User: The target is a PAAR domain-containing protein from an unclassified Variovorax.

Target sequence: MHDLPPAERESQLSSGGSGLPVIRVGDKTTHGGFVIEGIDDFKIDGVPVSGVGHKVVCPRCFGVHQIAEGSARTVVHGIPIATESMKTTCGALLIASQKRFCLDPSTILTSRTGQAA

Starting nanobody, numbered sequentially: QVQLVESGGGLVQPGGRLRLSCAASGFTSKIDVMQWYRQSPGTERELVAAILMSLGTTDYGDSVKGRFTISRDNAKTTVYLEMNSLKPEDTATYYCSAYAGERQYWGRGTQVTVSS

Here is the predicted structure of the unmutated complex.
């Protein structure tokens, strides 16, 4: 279940022009990859939101990689939620497909995994 | 044994259409993503299309958007690539790929030749 009702989750996500859009399953990377995991019970427009440790496939680097960065302020089920411009373990940057629901990027948690990218 | 077997390649005229299939067998882990790549002699292998098997979310290379469609069967063990409005530059060996568990798997490829 979600931690908050949908309307309250939307109010915690910034709207308008501030912050960076939240990453979901299916979102692309600058390497042409995309995110393949998310939090099944925390969705935007029916699509699970993704965070630190969630798997990413990469057609440039091949193999399975992970989201390496996430918000310190927005954590769901212990998973810091990722936004556009945050990094994967292979060095790609995440690209959000939806632009309405954003997070303030002022505090970022970084995964301790993926020392060999 | 894990296998990815492509079929449906062949010779077709410009403007024609083809349907490729990739059948997955022998997987003990859930298949997360299936993809089509292609490669012409002297070039690097490029992503053509991908599908996230759980949600059915798709993605396409820029050169094929609007012309190619990836889809999956109900059992999520076969994917298809519907190729429409084929051009000579689509001539390549088409490879199926799958991500399952912690690994990426590849098929042997099927040849598509677009020529008059």
């Amino acid at each position: 279940m979600h931690d908050l009702p949908p309307a309250e989750r939307e109010s915690q996500l910034s709207s308008g022009g501030s912050g960076l859009p939240v990453i979901r399953v299916g979102d692309k990377t600058t390497h042409g990859g995309f995110v393949i995991e998310g939090i099944d019970d925390f969705k935007i427009d029916g699509v699970p939101v993704s965070g630190v440790g969630h798997k990413v496939v990469c057609p440039r680097c091949f193999g399975v990689h992970q989201i390496a960065e996430g918000s310190a302020r927005t954590v769901v089920h212990g998973i810091p939620i990722a936004t556009e411009s945050m990094k994967t373990t292979c060095g790609a940057l995440l690209i959000a497909s939806q632009k309405r629901f954003c997070l303030d990027p002022s505090t970022i948690l970084t995964s301790r995994t993926g020392q060999a990218a | 044994q894990v296998q990815l077997v492509e079929s449906g390649g062949g010779l077709v005229q410009p403007g024609g259409r083809l349907r490729l299939s990739c059948a997955a067998s022998g997987f003990t882990s859930k298949i997360d993503v299936m993809q089509w790549y292609r490669q012409s002699p002297g070039t690097e292998r490029e992503l053509v299309a991908a599908i996230l098997m759980s949600l059915g979310t798709t993605d396409y290379g820029d050169s094929v958007k609007g012309r190619f469609t990836i889809s999956r069967d109900n059992a999520k063990t076969t994917v298809y690539l519907e190729m429409n409005s084929l051009k000579p530059e689509d001539t390549a060996t088409y490879y199926c790929s799958a991500y399952a568990g912690e690994r990426q798997y590849w098929g042997r490829g099927t040849q598509v030749t677009v020529s008059s």

Advisor: All structures and outcomes here are computed predictions, untested by experiment.

User: Is predicted binding to the target diminished in the T57V mutant?

Advisor: No, it is about the same. In the binder's CDR2, threonine only grazes target G26, and valine merely brushes G26, K28 and F34. Binder Y99 gains a hydrogen bond to the target's G63 backbone, without evident benefit. The parent sequence stays.

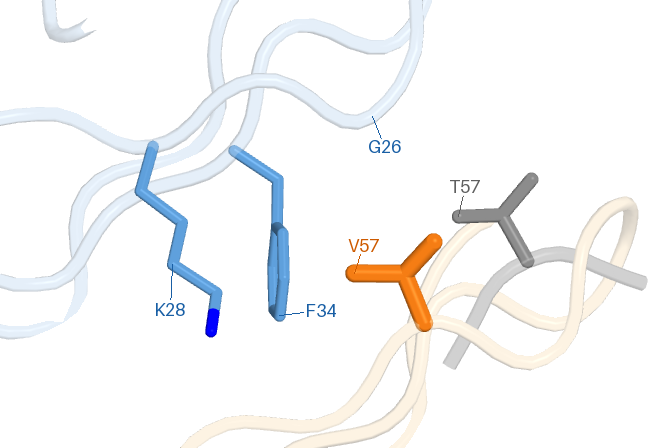
T57V near target G26, K28 and F34, with the old side chain gray, the new one orange and target residues blue. The close-ups each come from a single predicted structure, whose polar contacts are dashed; only those that persist from model to model count as bonds in the text.

User: Pick the right word for Q104V's predicted binding: stronger or weaker?

Advisor: Weaker. The CDR3 glutamine hydrogen-bonds to the backbone of target G63. Valine's side chain cannot do that, which may explain the loss, though the mutant has no reliable modelled pose.

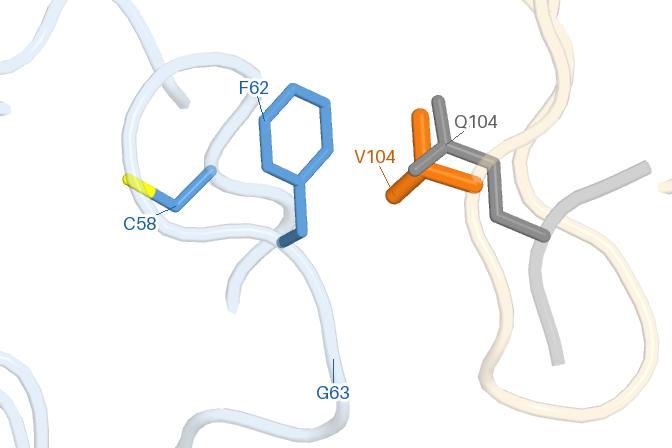
Q104V with target C58, F62 and G63.

User: Where does Y99K stand relative to the parent sequence in predicted binding?

Advisor: Far behind. This CDR3 tyrosine rests against target V57, G63 and V64. The lysine mutant cannot be placed with confidence, but a charge plausibly suits that nonpolar patch poorly.

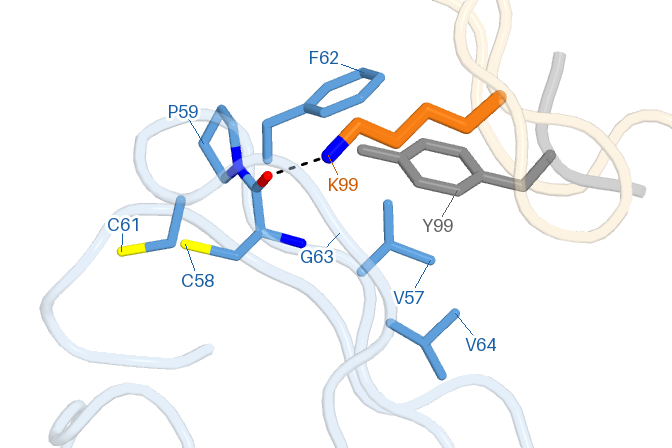
Y99K with target V57, C58, P59, C61, F62, G63 and V64.

User: Does L52Y diminish predicted binding?

Advisor: Yes, greatly. The CDR2 leucine lies against target I36, an aliphatic pairing. A rigid phenol ring may not fit there, although no dependable pose emerges to show it.

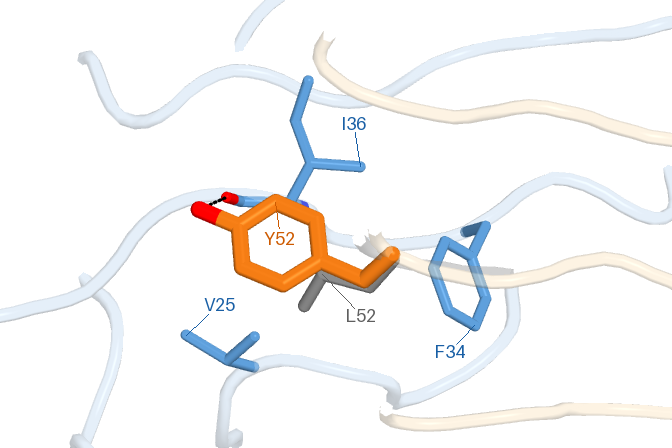
L52Y with target V25, F34 and I36.

User: Is D32R expected to bind more strongly or more weakly?

Advisor: Neither; about equally. Like the CDR1 aspartate, arginine touches target I36, and it adds a salt bridge to target E37. The new charge pair brings no clear gain, so D32 stays.

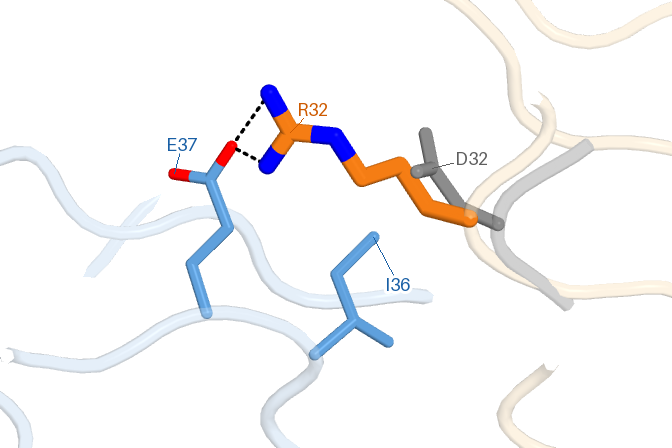
D32R with target I36 and E37.

User: How does L52V compare with the parent sequence in predicted binding?

Advisor: It falls far behind, and its pose is uncertain. Valine is nonpolar like leucine, but shorter and branched nearer the backbone, so it may fail to reproduce the contact with target I36.

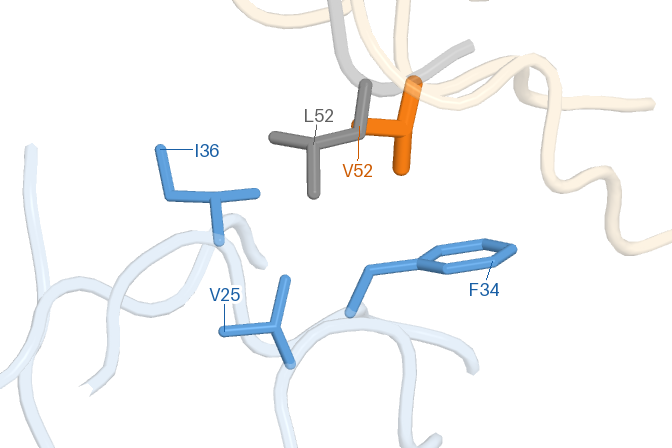
L52V with target V25, F34 and I36.

User: Is modelled binding diminished in Y99W?

Advisor: Yes, sharply, and no trustworthy pose is found. Tryptophan keeps the aromatic character, but may be too bulky for the spot tyrosine occupies against target V57, G63 and V64.

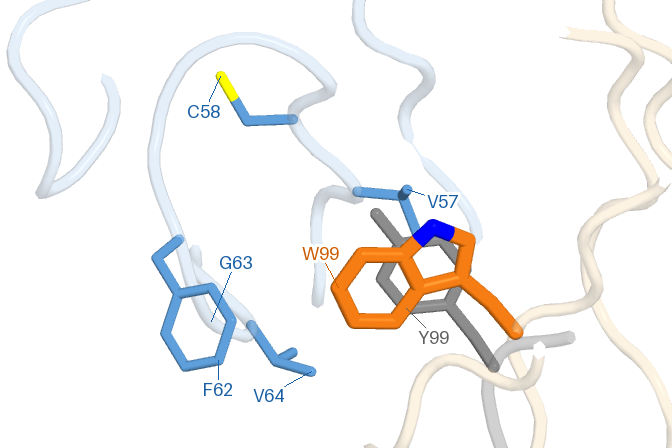
Y99W with target V57, C58, F62, G63 and V64.

User: Stronger or weaker: what is predicted for L55M?

Advisor: About equal. Leucine and methionine both meet target V25 from CDR2, so either nonpolar chain seems adequate. Binder Y37 also gains a hydrogen bond to the target's P59 backbone, but the parent sequence is retained.

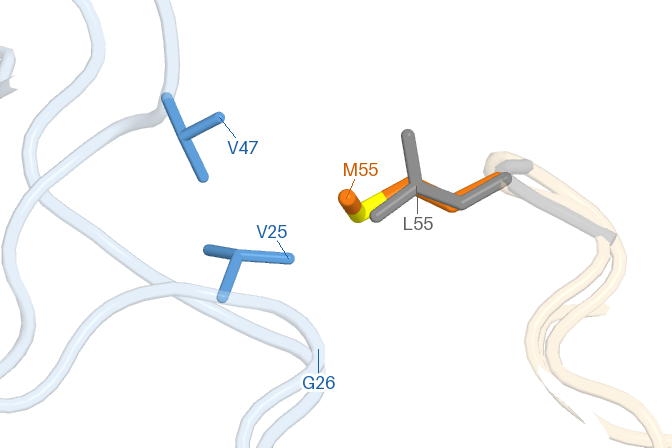
L55M with target V25, G26 and V47, the old binder overlaid on the new pose.

User: Where do the predictions put L52S against the parent sequence?

Advisor: Far behind. Small, polar serine probably cannot replace leucine's nonpolar contact with target I36, though the model gives no firm pose to check.

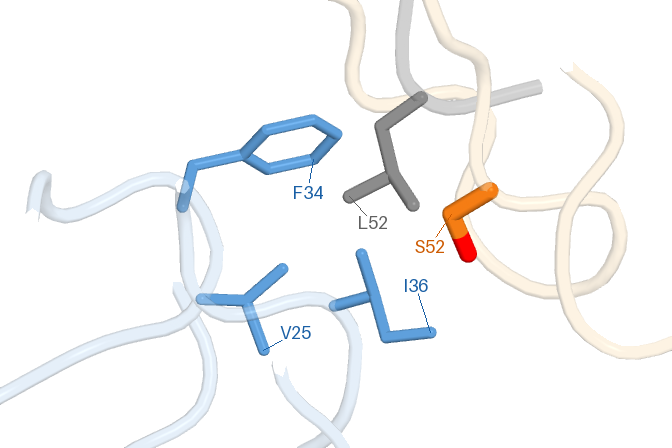
L52S with target V25, F34 and I36.

User: Does predicted binding drop with Y99V?

Advisor: No, it is greatly enhanced. Valine keeps tyrosine's contacts with target V57 and V64, and trades G63 for I36. Binder D32 takes over from E102 in a salt bridge to target K55, and the binder's G101 backbone hydrogen-bonds to that lysine. Binder L52 gains contact with target F34, while binder D59 loses it.

Given the lysine and tryptophan results, a compact nonpolar residue seems to let the surfaces settle together better. Y99V enters the parent sequence.

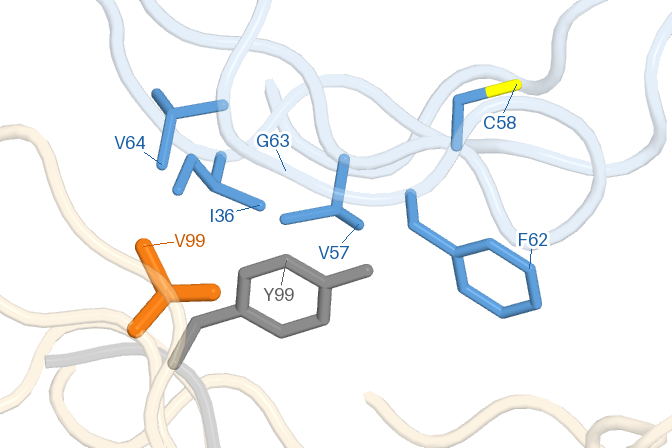
Y99V with target I36, V57, C58, F62, G63 and V64.

User: On that new parent, is Q35I's predicted binding stronger or weaker?

Advisor: Stronger. The CDR1 glutamine hardly reaches target V57, whereas isoleucine sits against target P59, whose nonpolar ring probably prefers a hydrocarbon neighbor. Binder V33 now meets target V57, binder T57 meets F34, and binder Y37 hydrogen-bonds to the P59 backbone.

Some contacts go: binder D32's salt bridge to target K55, L52's contact with I36, and D59's packing on K28, although that salt bridge survives. Q35I is carried forward alongside Y99V.

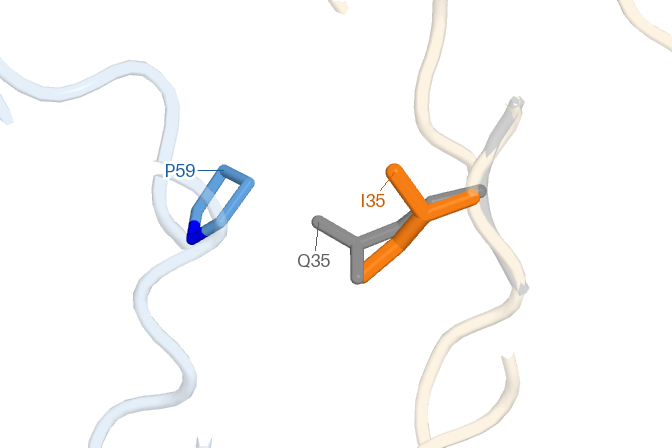
Q35I with target P59, the old binder overlaid on the new pose.

User: Where does V33L stand against this parent in predicted binding?

Advisor: Far behind. The CDR1 valine contacts target F34 and V57; leucine keeps both and adds P59, while binder E102 stops packing against target K55. These contacts do not readily explain so large a loss, though the longer side chain may crowd the site.

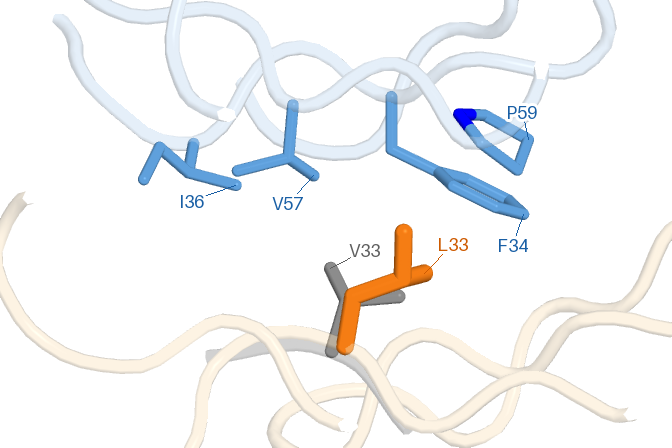
V33L with target F34, I36, V57 and P59.

User: Is binding expected to diminish with L52K?

Advisor: Yes, severely. In this parent, leucine lies against target G26 and F34. Lysine instead hydrogen-bonds to the target's I36 backbone, and the pose shifts. Binder V33 loses target F34 and V57 to binder I35, and binder D32 leaves I36 and pairs with K55. The new contacts apparently cannot make up for the original nonpolar fit.

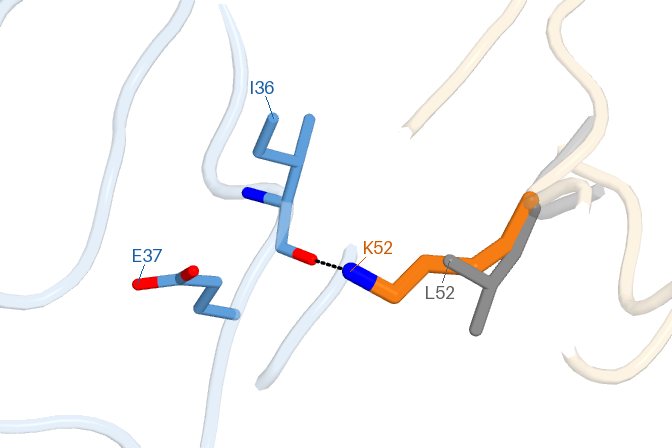
L52K with target I36 and E37, the old binder overlaid on the new pose.

User: Which word fits T57I's modelled binding, stronger or weaker?

Advisor: Neither. Binder T57 already touches target F34, and isoleucine adds G26 to little effect. As with valine earlier, extra nonpolar surface seems unrewarded here, so threonine stays.

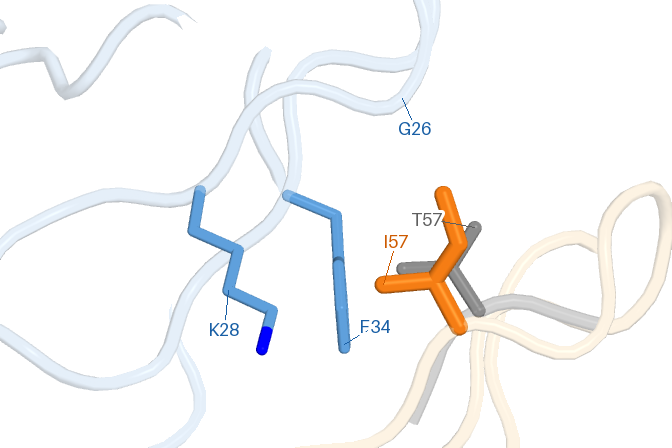
T57I with target G26, K28 and F34.

User: How does D59E's predicted binding compare with that of the parent sequence?

Advisor: It comes out ahead. The CDR2 aspartate forms a salt bridge with target K28. Glutamate preserves it and also lies against target G32, so the extra methylene probably gives useful reach with the same charge. D59E joins the parent sequence.

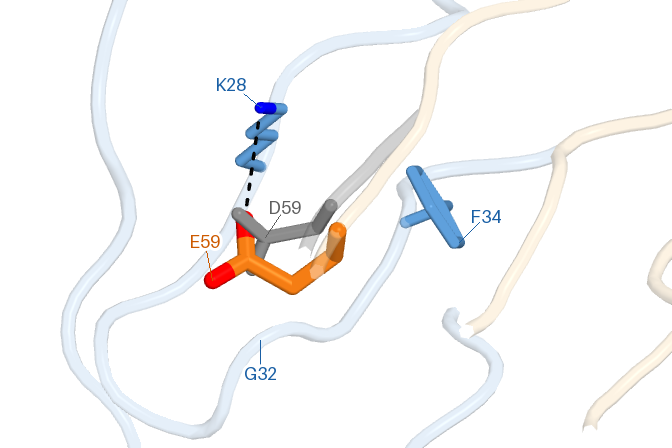
D59E with target K28, G32 and F34.

User: Does L52Q diminish predicted binding?

Advisor: Yes. Glutamine keeps leucine's contact with target F34, loses G26 and hydrogen-bonds to the target's V35 backbone, while binder L55 gains contact with target V25. Like the other replacements here, it suggests that leucine's shape and nonpolar character both matter. L52 stays.

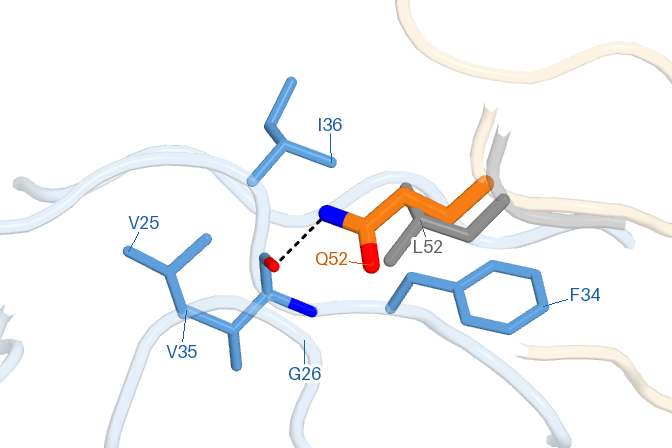
L52Q with target V25, G26, F34, V35 and I36.

User: Which design is best overall, and what does this target want from a binder?

Advisor: The best is Q35I/D59E/Y99V, which has a confidently modelled interface and is predicted to bind far better than the starting nanobody.

Its sequence is: QVQLVESGGGLVQPGGRLRLSCAASGFTSKIDVMIWYRQSPGTERELVAAILMSLGTTEYGDSVKGRFTISRDNAKTTVYLEMNSLKPEDTATYYCSAVAGERQYWGRGTQVTVSS

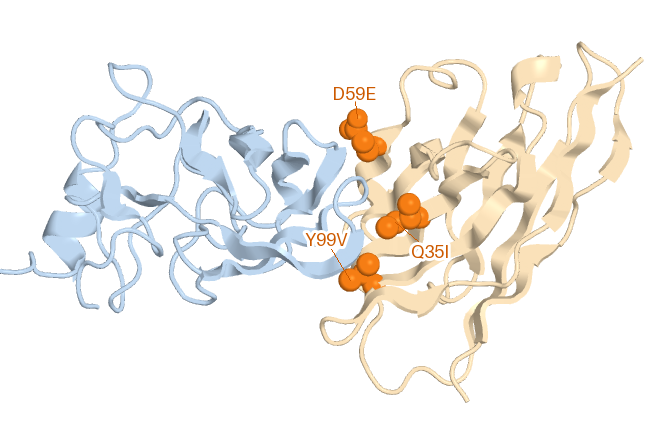
The final complex, with the target pale blue, the binder pale orange and the side chains that differ from the start as orange spheres.

The predictions favor closely fitted aliphatic side chains on the target's nonpolar surface: binder V99 against V57, V33 against F34 and V57, L52 against G26 and F34, and I35 against P59. The binder's framework residues Y37, L47 and W106 together cover target P59, R60 and F62, though none was varied.

Around that patch, the predictions favor glutamate at binder position 59 to pair with target K28, and glutamine at 104 to hydrogen-bond to the G63 backbone. Binder E102, also unvaried, pairs with target K55. Binder positions 32, 55 and 57 tolerate the replacements tried, without gaining from them.

The changes to avoid, by these predictions, are large aromatics or lysine at binder position 99, leucine at 33, valine at 104, and any of the tested replacements for L52. An added contact or hydrogen bond is not enough by itself; the size and shape of the nonpolar side chains appear to matter most.